The surface this nanobody covered had two characters: a polar, acidic stretch where a loop ran into a helix, and a neighbouring hydrophobic patch of leucine and phenylalanine. It belonged to a bacterial SPW repeat-containing integral membrane domain-containing protein. All structures and binding effects here were computed, so experiments might tell a different story.

Target sequence: MEKPINRFVHGIIDYKYAAIVSAAPELAGFKDQEETATTLCRVMGSGALLYSVFTRYELGLFRVMPFKTHLMIDLAANALAVTAPWLFGFAHNQRARNTFLGAGLMGLTVALLTQTEEMGESPS

Starting nanobody: DVQLVESGGGLVQPGGSLRLSCAASGFEFSAYRLSWFRQAPGKEREFIGAISRSKSTIYYAVSEKGRFTISRDNSKNTLYLQMNSLRPEDTAVYYCAARPPFAIGSGEEGYQYWGQGTLVTVSS

Modelled complex:
């Protein structure tokens, strides 16, 4: 069975992830409670946006980074996100912890269920 | 030249109240998350609660059940612990501690500075 997420759909998820994670401290209500977690969300969202723009896929703008490399970064970053509440000592805050667990596990799942096929043609 | 100095400990009767202070010097107090710990005779040191830089997050160990209130005054570089309805099991040495942003560790290992402690004895 082929993996259910193609490169195009993955790109849609990336930009939604970047927007949602960037706003997560306000949406989940931990912005003023957990300064470290808030900063991490901003970095994660900005980083996701940045490398999505440079990825060689349909929704990429500059298309210089291979899609497989993008998926490797997804796996590493989201694995780190899952561990961040305990690594940085905010696991006691249920809102912040659950946000990082939810975003990280969702990102790992999406990355593992995404087809690894590179763009077969030059975008020119 | 970094100091955290606890004061306000002493002998108090059950049901009584006590206010501990922790005076800080030698570091940027307003940039740190601050916490209270205590260590009863023959027991391991236990977390009481913490307060964020913005004073908007106060975390308490479940065992204290709302009897304690943590506050901070950044203009005086002082952390406070108001203890009410004291019980003999609250007898311990009370410590303040400071945790920098992005410190690694889920427990005591994330705290950079510690006070020497102040003894609280709750007895008839």
């Amino acid at each position: 069975m082929e993996k259910p997420i193609n490169r195009f759909v993955h790109g849609i998820i990336d930009y939604k992830y970047a927007a949602i994670v960037s706003a997560a401290p306000e949406l989940a209500g931990f912005k003023d409670q957990e300064e470290t977690a808030t900063t991490l969300c901003r970095v994660m969202g900005s980083g996701a946006l940045l490398y999505s723009v440079f990825t060689r896929y349909e929704l990429g703008l500059f298309r210089v980074m291979p899609f497989k490399t993008h998926l490797m970064i997804d796996l590493a970053a989201n694995a780190l996100a899952v561990t961040a509440p305990w690594l940085f000592g905010f696991a006691h805050n249920q809102r912040a912890r659950n946000t990082f667990l939810g975003a990280g596990l969702m990102g790992l799942t999406v990355a593992l269920l995404t087809q690894t096929e590179e763009m077969g043609e030059s975008p020119s | 030249d970094v100091q955290l100095v606890e004061s306000g400990g002493g002998l108090v009767q059950p049901g009584g109240s006590l206010r501990l202070s922790c005076a800080a010097s030698g570091f940027e107090f307003s940039a740190y998350r601050l916490s209270w710990f205590r260590q009863a005779p023959g027991k391991e040191r236990e977390f009481i609660g913490a307060i964020s830089r913005s004073k908007s997050t106060i975390y308490y160990a479940v065992s204290e059940k709302g009897r304690f209130t943590i506050s901070r005054d950044n203009s005086k570089n002082t952390l406070y612990l108001q203890m009410n309805s004291l019980r003999p099991e609250d007898t311990a040495v009370y410590y303040c501690a400071a945790r920098p942003p992005f410190a690694i560790g889920s427990g005591e290992e994330g705290y950079q500075y510690w006070g020497q402690g102040t003894l609280v004895t709750v007895s008839s």

Numbering ran sequentially along each chain, without an antibody scheme. Of the binder's three loops, CDR1 and CDR2 met the target's polar stretch, D32 to E35, while CDR3 covered the patch around L40, L87 and F88. Every edit was made in the binder, on the running best.

The first mutant combined T to V at position 57, R to K at position 99 and P to L at position 101. In CDR2, T57 had hydrogen-bonded to the target's Q33 backbone. In CDR3, R99 had done likewise at target F88, and P101 had grazed target T36. The set was predicted to be tolerated, with no clear gain, and was not kept. In a shifted pose, V57 rested on target D32 and Q33, K99 had no lasting partner, and L101 lay against target E35, T36 and T39, with a backbone hydrogen bond to T36. Binder R33 traded its salt bridge with target E34 for a hydrogen bond to T36. Gains and losses may have cancelled.

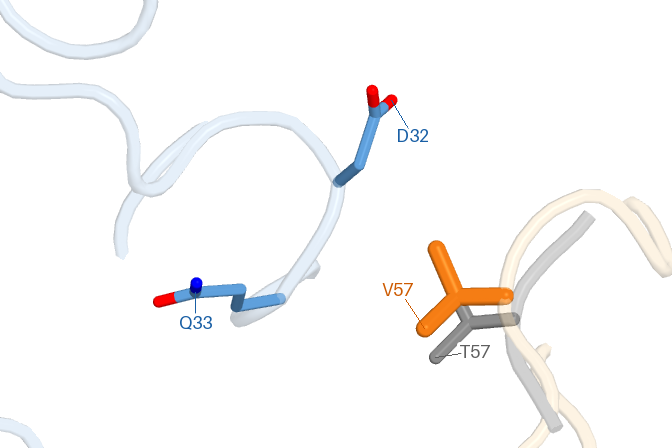
T to V at position 57 beside target D32 and Q33, with the old side chain gray, the new one orange and target residues blue. Only one of the repeated predictions is pictured each time, with dashes for its possible hydrogen bonds; the text follows the consensus of the predictions, so the two can differ.

Next came R to Y at position 33, L to M at position 34 and F to L at position 102. In CDR1, R33 had paired with target E34 and L34 had no steady contact, while F102 in CDR3 had nestled against target T36, T39, L40 and F88. Predicted affinity fell. No reliable pose emerged to help apportion the blame.

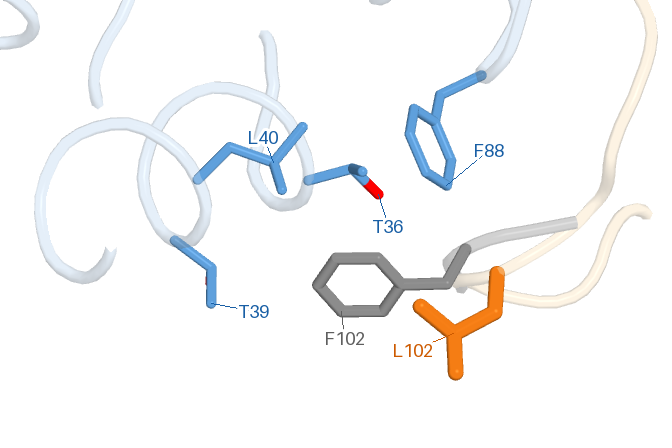
F to L at position 102, with target T36, T39, L40 and F88.

T to V at position 57 was then tried alone, replacing the threonine bonded to the target's Q33 backbone. The result was a predicted loss, with an uncertain pose. Valine has threonine's shape but no hydroxyl, so the missing hydrogen bond was a plausible cause.

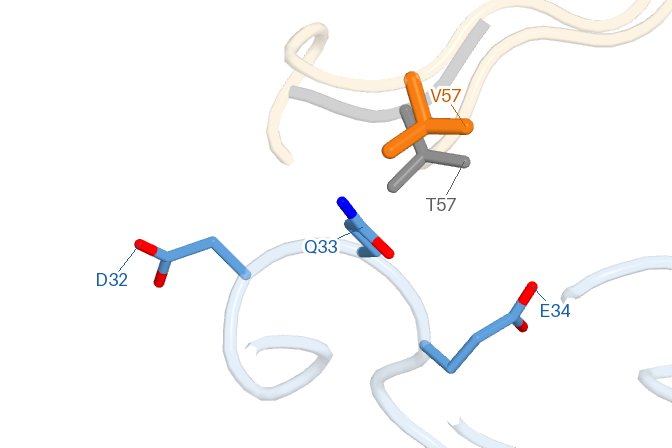
T to V at position 57 near target D32, Q33 and E34.

R to K at position 99 also had its own test, at the contact with the target's F88 backbone. It was predicted to be damaging, and the binder could not be placed confidently. Lysine keeps the charge, so arginine's reach and hydrogen-bonding geometry probably mattered. In hindsight, L101 may have offset both its companions in the first mutant.

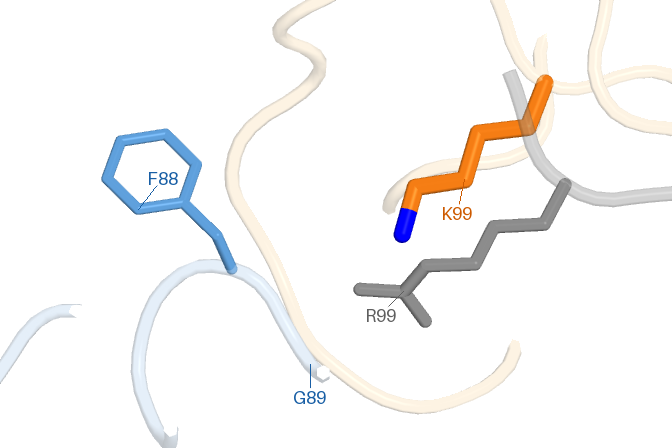
R to K at position 99 beside target F88 and G89.

Another mutant joined S to R at position 54 with T to V at position 57 and R to K at position 99. S54 had hydrogen-bonded to target D32 and E35, and the others to Q33 and F88. Predicted affinity dropped, leaving no dependable pose. The edits at 57 and 99 could have accounted for that by themselves.

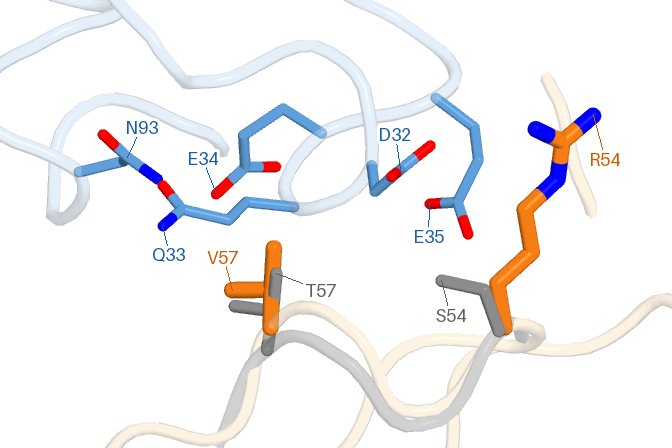
T to V at position 57 and S to R at position 54, with target D32 to E35 and N93.

On its own, F to L at position 102 replaced the ring lying against target T36, T39, L40 and F88. A predicted loss followed. The pose was unresolved, but the smaller leucine probably covered less of the patch.

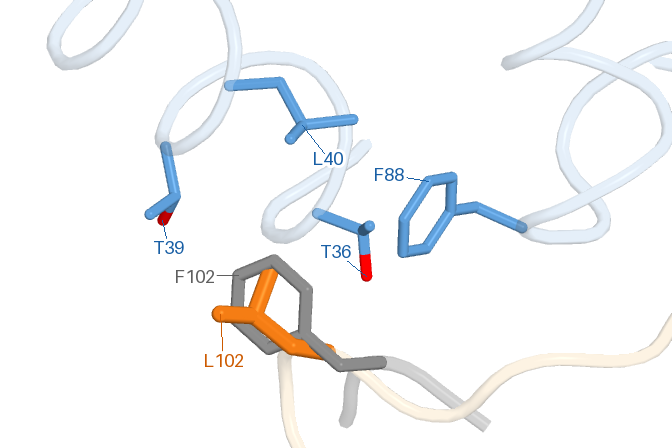
F to L at position 102 among target T36, T39, L40 and F88.

One residue along, A to V at position 103 enlarged a side chain that had only brushed target L87 and F88. Predicted affinity declined, and no convincing pose remained. Branched valine may have disturbed the loop's shape, though the contacts offered little explanation.

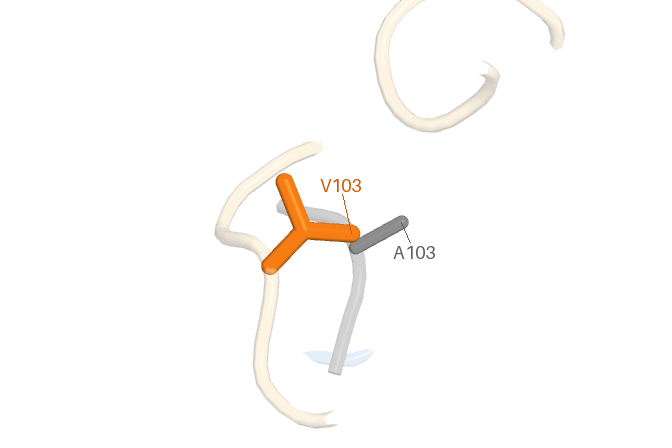
A to V at position 103, with no target residue close enough to draw.

T to V at position 57, R to K at position 99 and F to L at position 102 then came together, altering the bonds to the target's Q33 and F88 backbones and the packing around L40. The combination was predicted to be damaging and gave no trustworthy pose, much like each edit alone.

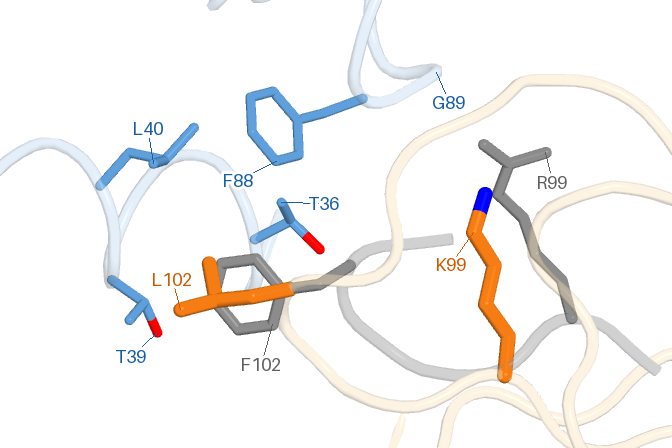
F to L at position 102 and R to K at position 99, with target T36, T39, L40, F88 and G89.

Back in CDR1, R to Y at position 33 swapped out the salt-bridge partner of target E34. Predicted affinity fell, and the binder's placement became unclear. Either the lost charge or the bulk of a rigid ring could have been responsible.

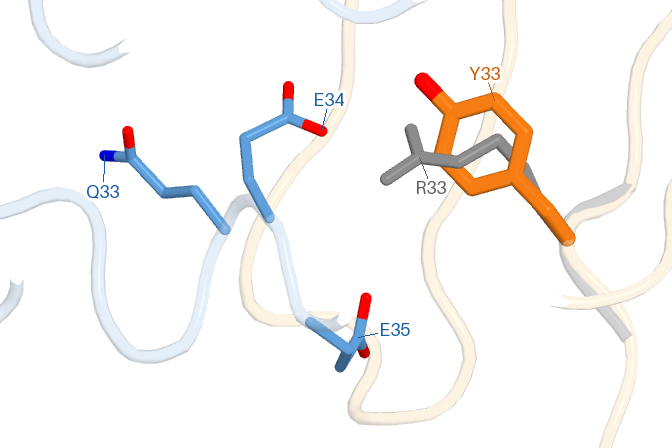
R to Y at position 33 near target Q33, E34 and E35.

The next mutant carried T to V at position 57, F to L at position 102 and S to P at position 106. T57 had held target Q33, F102 had covered the hydrophobic patch, and S106 had skimmed target W86, G89 and H92. This brought a predicted loss without a settled pose. The first two edits were already costly alone, so proline's part stayed unknown.

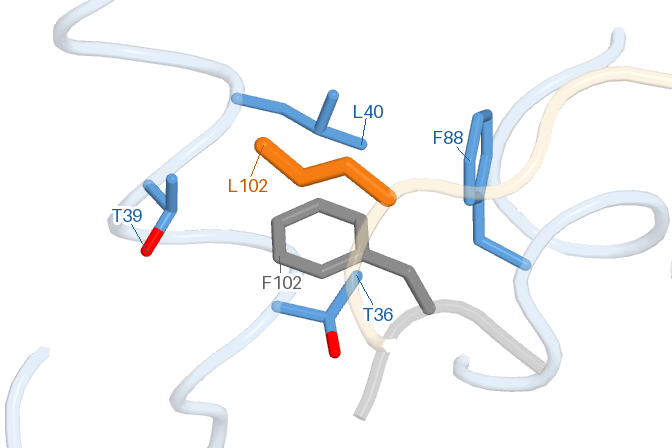
F to L at position 102, shown with target T36, T39, L40 and F88.

A to D at position 31 was then combined with T to V at position 57 and P to L at position 101. A31 had no regular partner, T57 had bonded to target Q33, and P101 had just reached target T36. Predicted affinity rose, and this became the running best. L101 again lay against target E35, T36 and T39 and made a backbone hydrogen bond to T36. D31 made no steady contact, V57 only grazed target D32, and binder R33 lost its salt bridge. Leucine offers more reach than proline and frees a backbone NH, making it the likeliest contributor, although it was never tested alone.

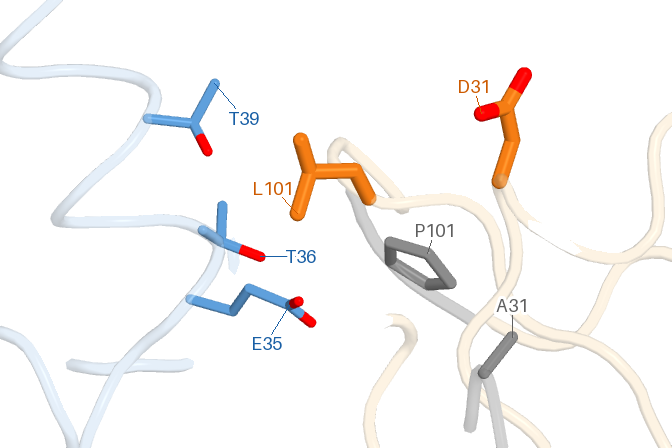
P to L at position 101 and A to D at position 31, with target E35, T36 and T39.

On that background, A to S at position 103 added a hydroxyl where alanine had lightly touched target L87 and F88. The edit was predicted to be damaging, with no reliable pose. Since valine had also fared poorly, this loop arrangement perhaps preferred alanine's minimal side chain.

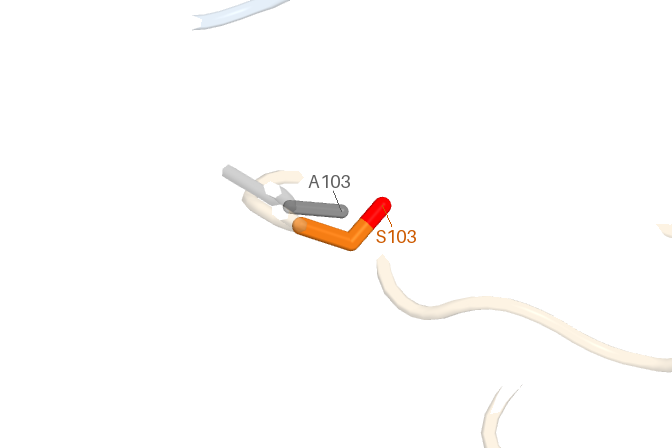
A to S at position 103, with no target residue near enough to show.

G to A at position 110 changed a CDR3 residue with no lasting target contact. It yielded a predicted gain and was carried forward. A110 found no partner either, and binder S54 lost its backbone hydrogen bond to target E35, so contacts did not explain the result. Alanine, being less flexible than glycine, may have steadied the loop.

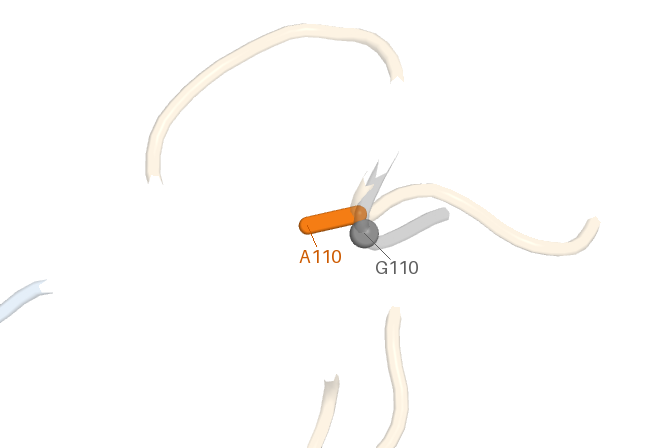
G to A at position 110, with no target residue within drawing range.

Then came S to R at position 54, F to L at position 102 and S to P at position 106. By now S54 only brushed target E35, F102 still covered its patch, and S106 leaned on target G89. Predicted affinity fell sharply, and no credible pose was found. Losing the ring while constraining the same loop with proline might have compounded the harm, but R54 could also have contributed.

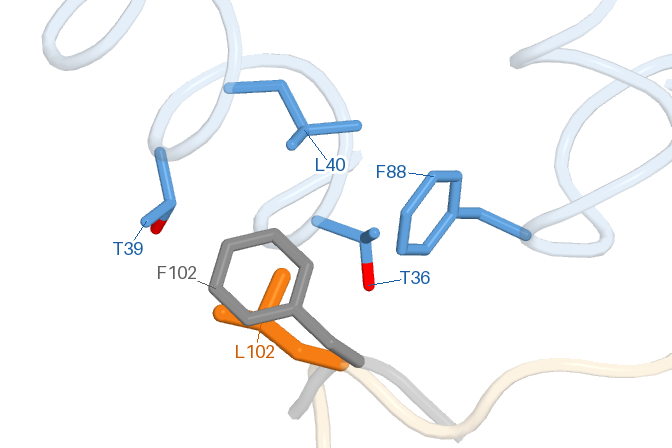
F to L at position 102 alongside target T36, T39, L40 and F88.

F to L at position 102 was retried alone, with the ring still against target T36, T39, L40 and F88. Again there was a predicted loss, this time with a readable pose. Leucine kept L40 and F88 but lost both threonines, suggesting that the ring's breadth was needed to span the site. A renewed hydrogen bond from binder R99 to the target's F88 backbone did not compensate.

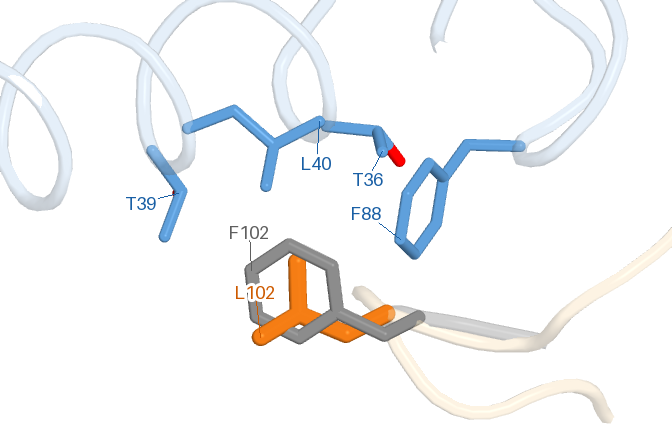
F to L at position 102, viewed with target T36, T39, L40 and F88.

A further mutant brought S to A at position 52, L to K at position 101 and S to D at position 106. S52 had rested on target E35, L101 on E35, T36 and T39, and S106 on G89. The predicted loss was large, and the pose uncertain. Placing charges at packing positions may have been costly, even with acidic E35 near the lysine, but the edits were not separated.

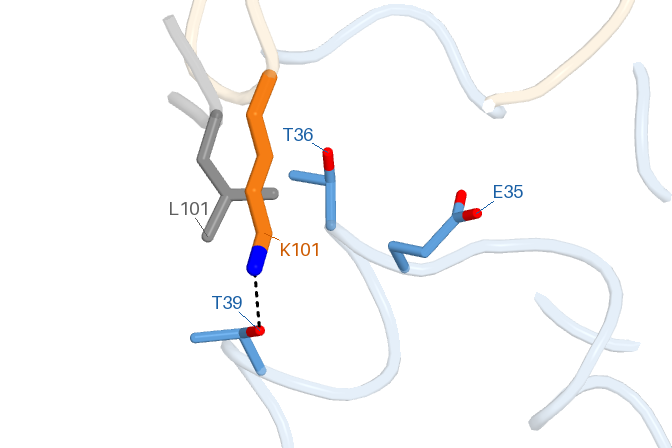
L to K at position 101 beside target E35, T36 and T39.

R to L at position 33, I to P at position 58 and A to S at position 103 followed. Neither R33 nor I58 had a steady partner at this stage, and A103 skimmed target L87 and F88. Predicted affinity rose greatly, giving a new running best. The new residues made only glancing contacts, but the pose shifted. The binder's framework residue F47 met target H92, and its S52 lay against target Q33 and hydrogen-bonded to the D32 backbone. Meanwhile, binder R53 lost a salt bridge to target E35, and L101 left target T39. The benefit probably came from reseating the binder, with no single edit able to claim it. S103 alone had been unfavorable, so it was either outweighed or better suited to this setting.

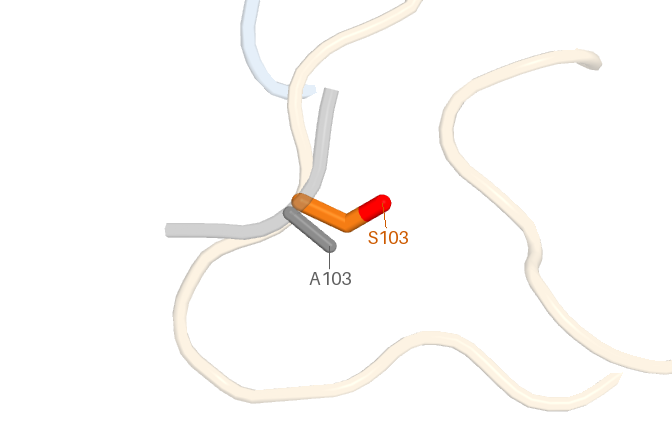
A to S at position 103, with no target residue close enough to appear.

Another mutant combined E to T at position 28, L to G at position 33 and S to R at position 54. E28 had no stable contact, L33 had grazed target Q33 and E34, and S54 had hydrogen-bonded to target E35 through both backbone and side chain. The set was predicted to be damaging. T28 and G33 had no steady partners, and R54 lay against E35 with only the backbone bond left. Binder R53 regained its salt bridge, but Y59 lost its packing against target E34 and R99 its hydrogen bond to target T36. Those losses probably outweighed the added charge pairing.

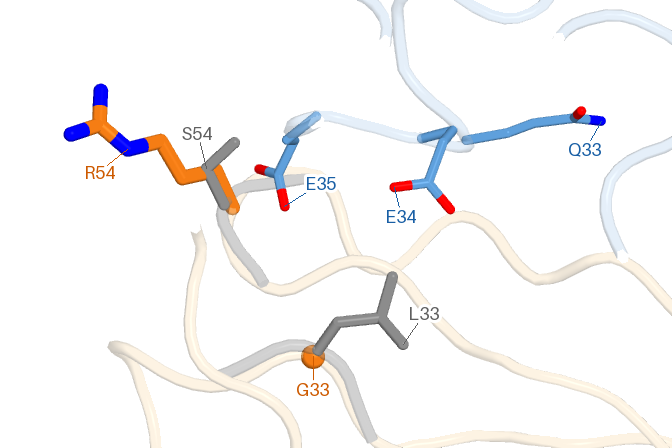
S to R at position 54 and L to G at position 33, with target Q33, E34 and E35.

The best design overall therefore carried D31, L33, V57, P58, L101, S103 and A110. It showed a large predicted gain over the start and had a confidently modelled interface.

Final nanobody: DVQLVESGGGLVQPGGSLRLSCAASGFEFSDYLLSWFRQAPGKEREFIGAISRSKSVPYYAVSEKGRFTISRDNSKNTLYLQMNSLRPEDTAVYYCAARPLFSIGSGEEAYQYWGQGTLVTVSS

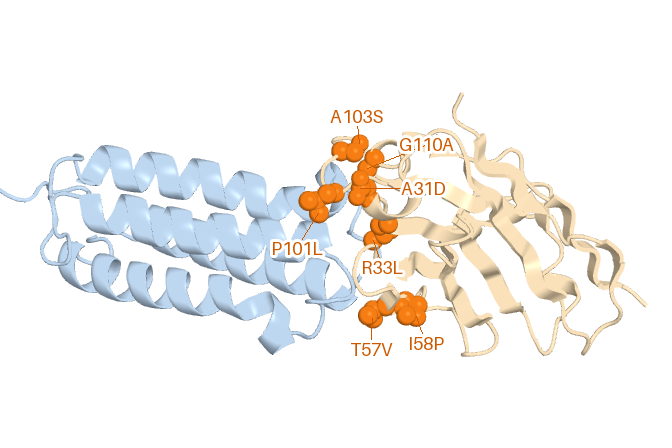
The whole final complex, with the target pale blue, the binder pale orange and side chains that differ from the start as orange spheres.

Against this target, the predictions favored a CDR3 with a hydrophobic core: leucine at 101 against target E35 and T36, a broad aromatic ring at 102 spanning T36, T39, L40 and F88, and isoleucine at 104 on L87 and F88. Binder G105 and G107 added backbone hydrogen bonds to target L87 and W86. Arginine at 99 linked the two surfaces, forming a salt bridge with target E34 and hydrogen bonds with T36, F88 and G89. Along the acidic stretch, the favored design used the hydroxyl-bearing S52, S54 and Y59, while alanine at 110 helped without a steady contact.

The predictions argued against leucine at 102, lysine at 99, tyrosine at 33 and valine at 103, and accepted V57 and S103 only alongside other edits. They also gave no support to simply adding positive charge opposite the acidic stretch: every mutant with arginine at 54 or lysine at 101 lost predicted affinity, although neither edit was tested alone.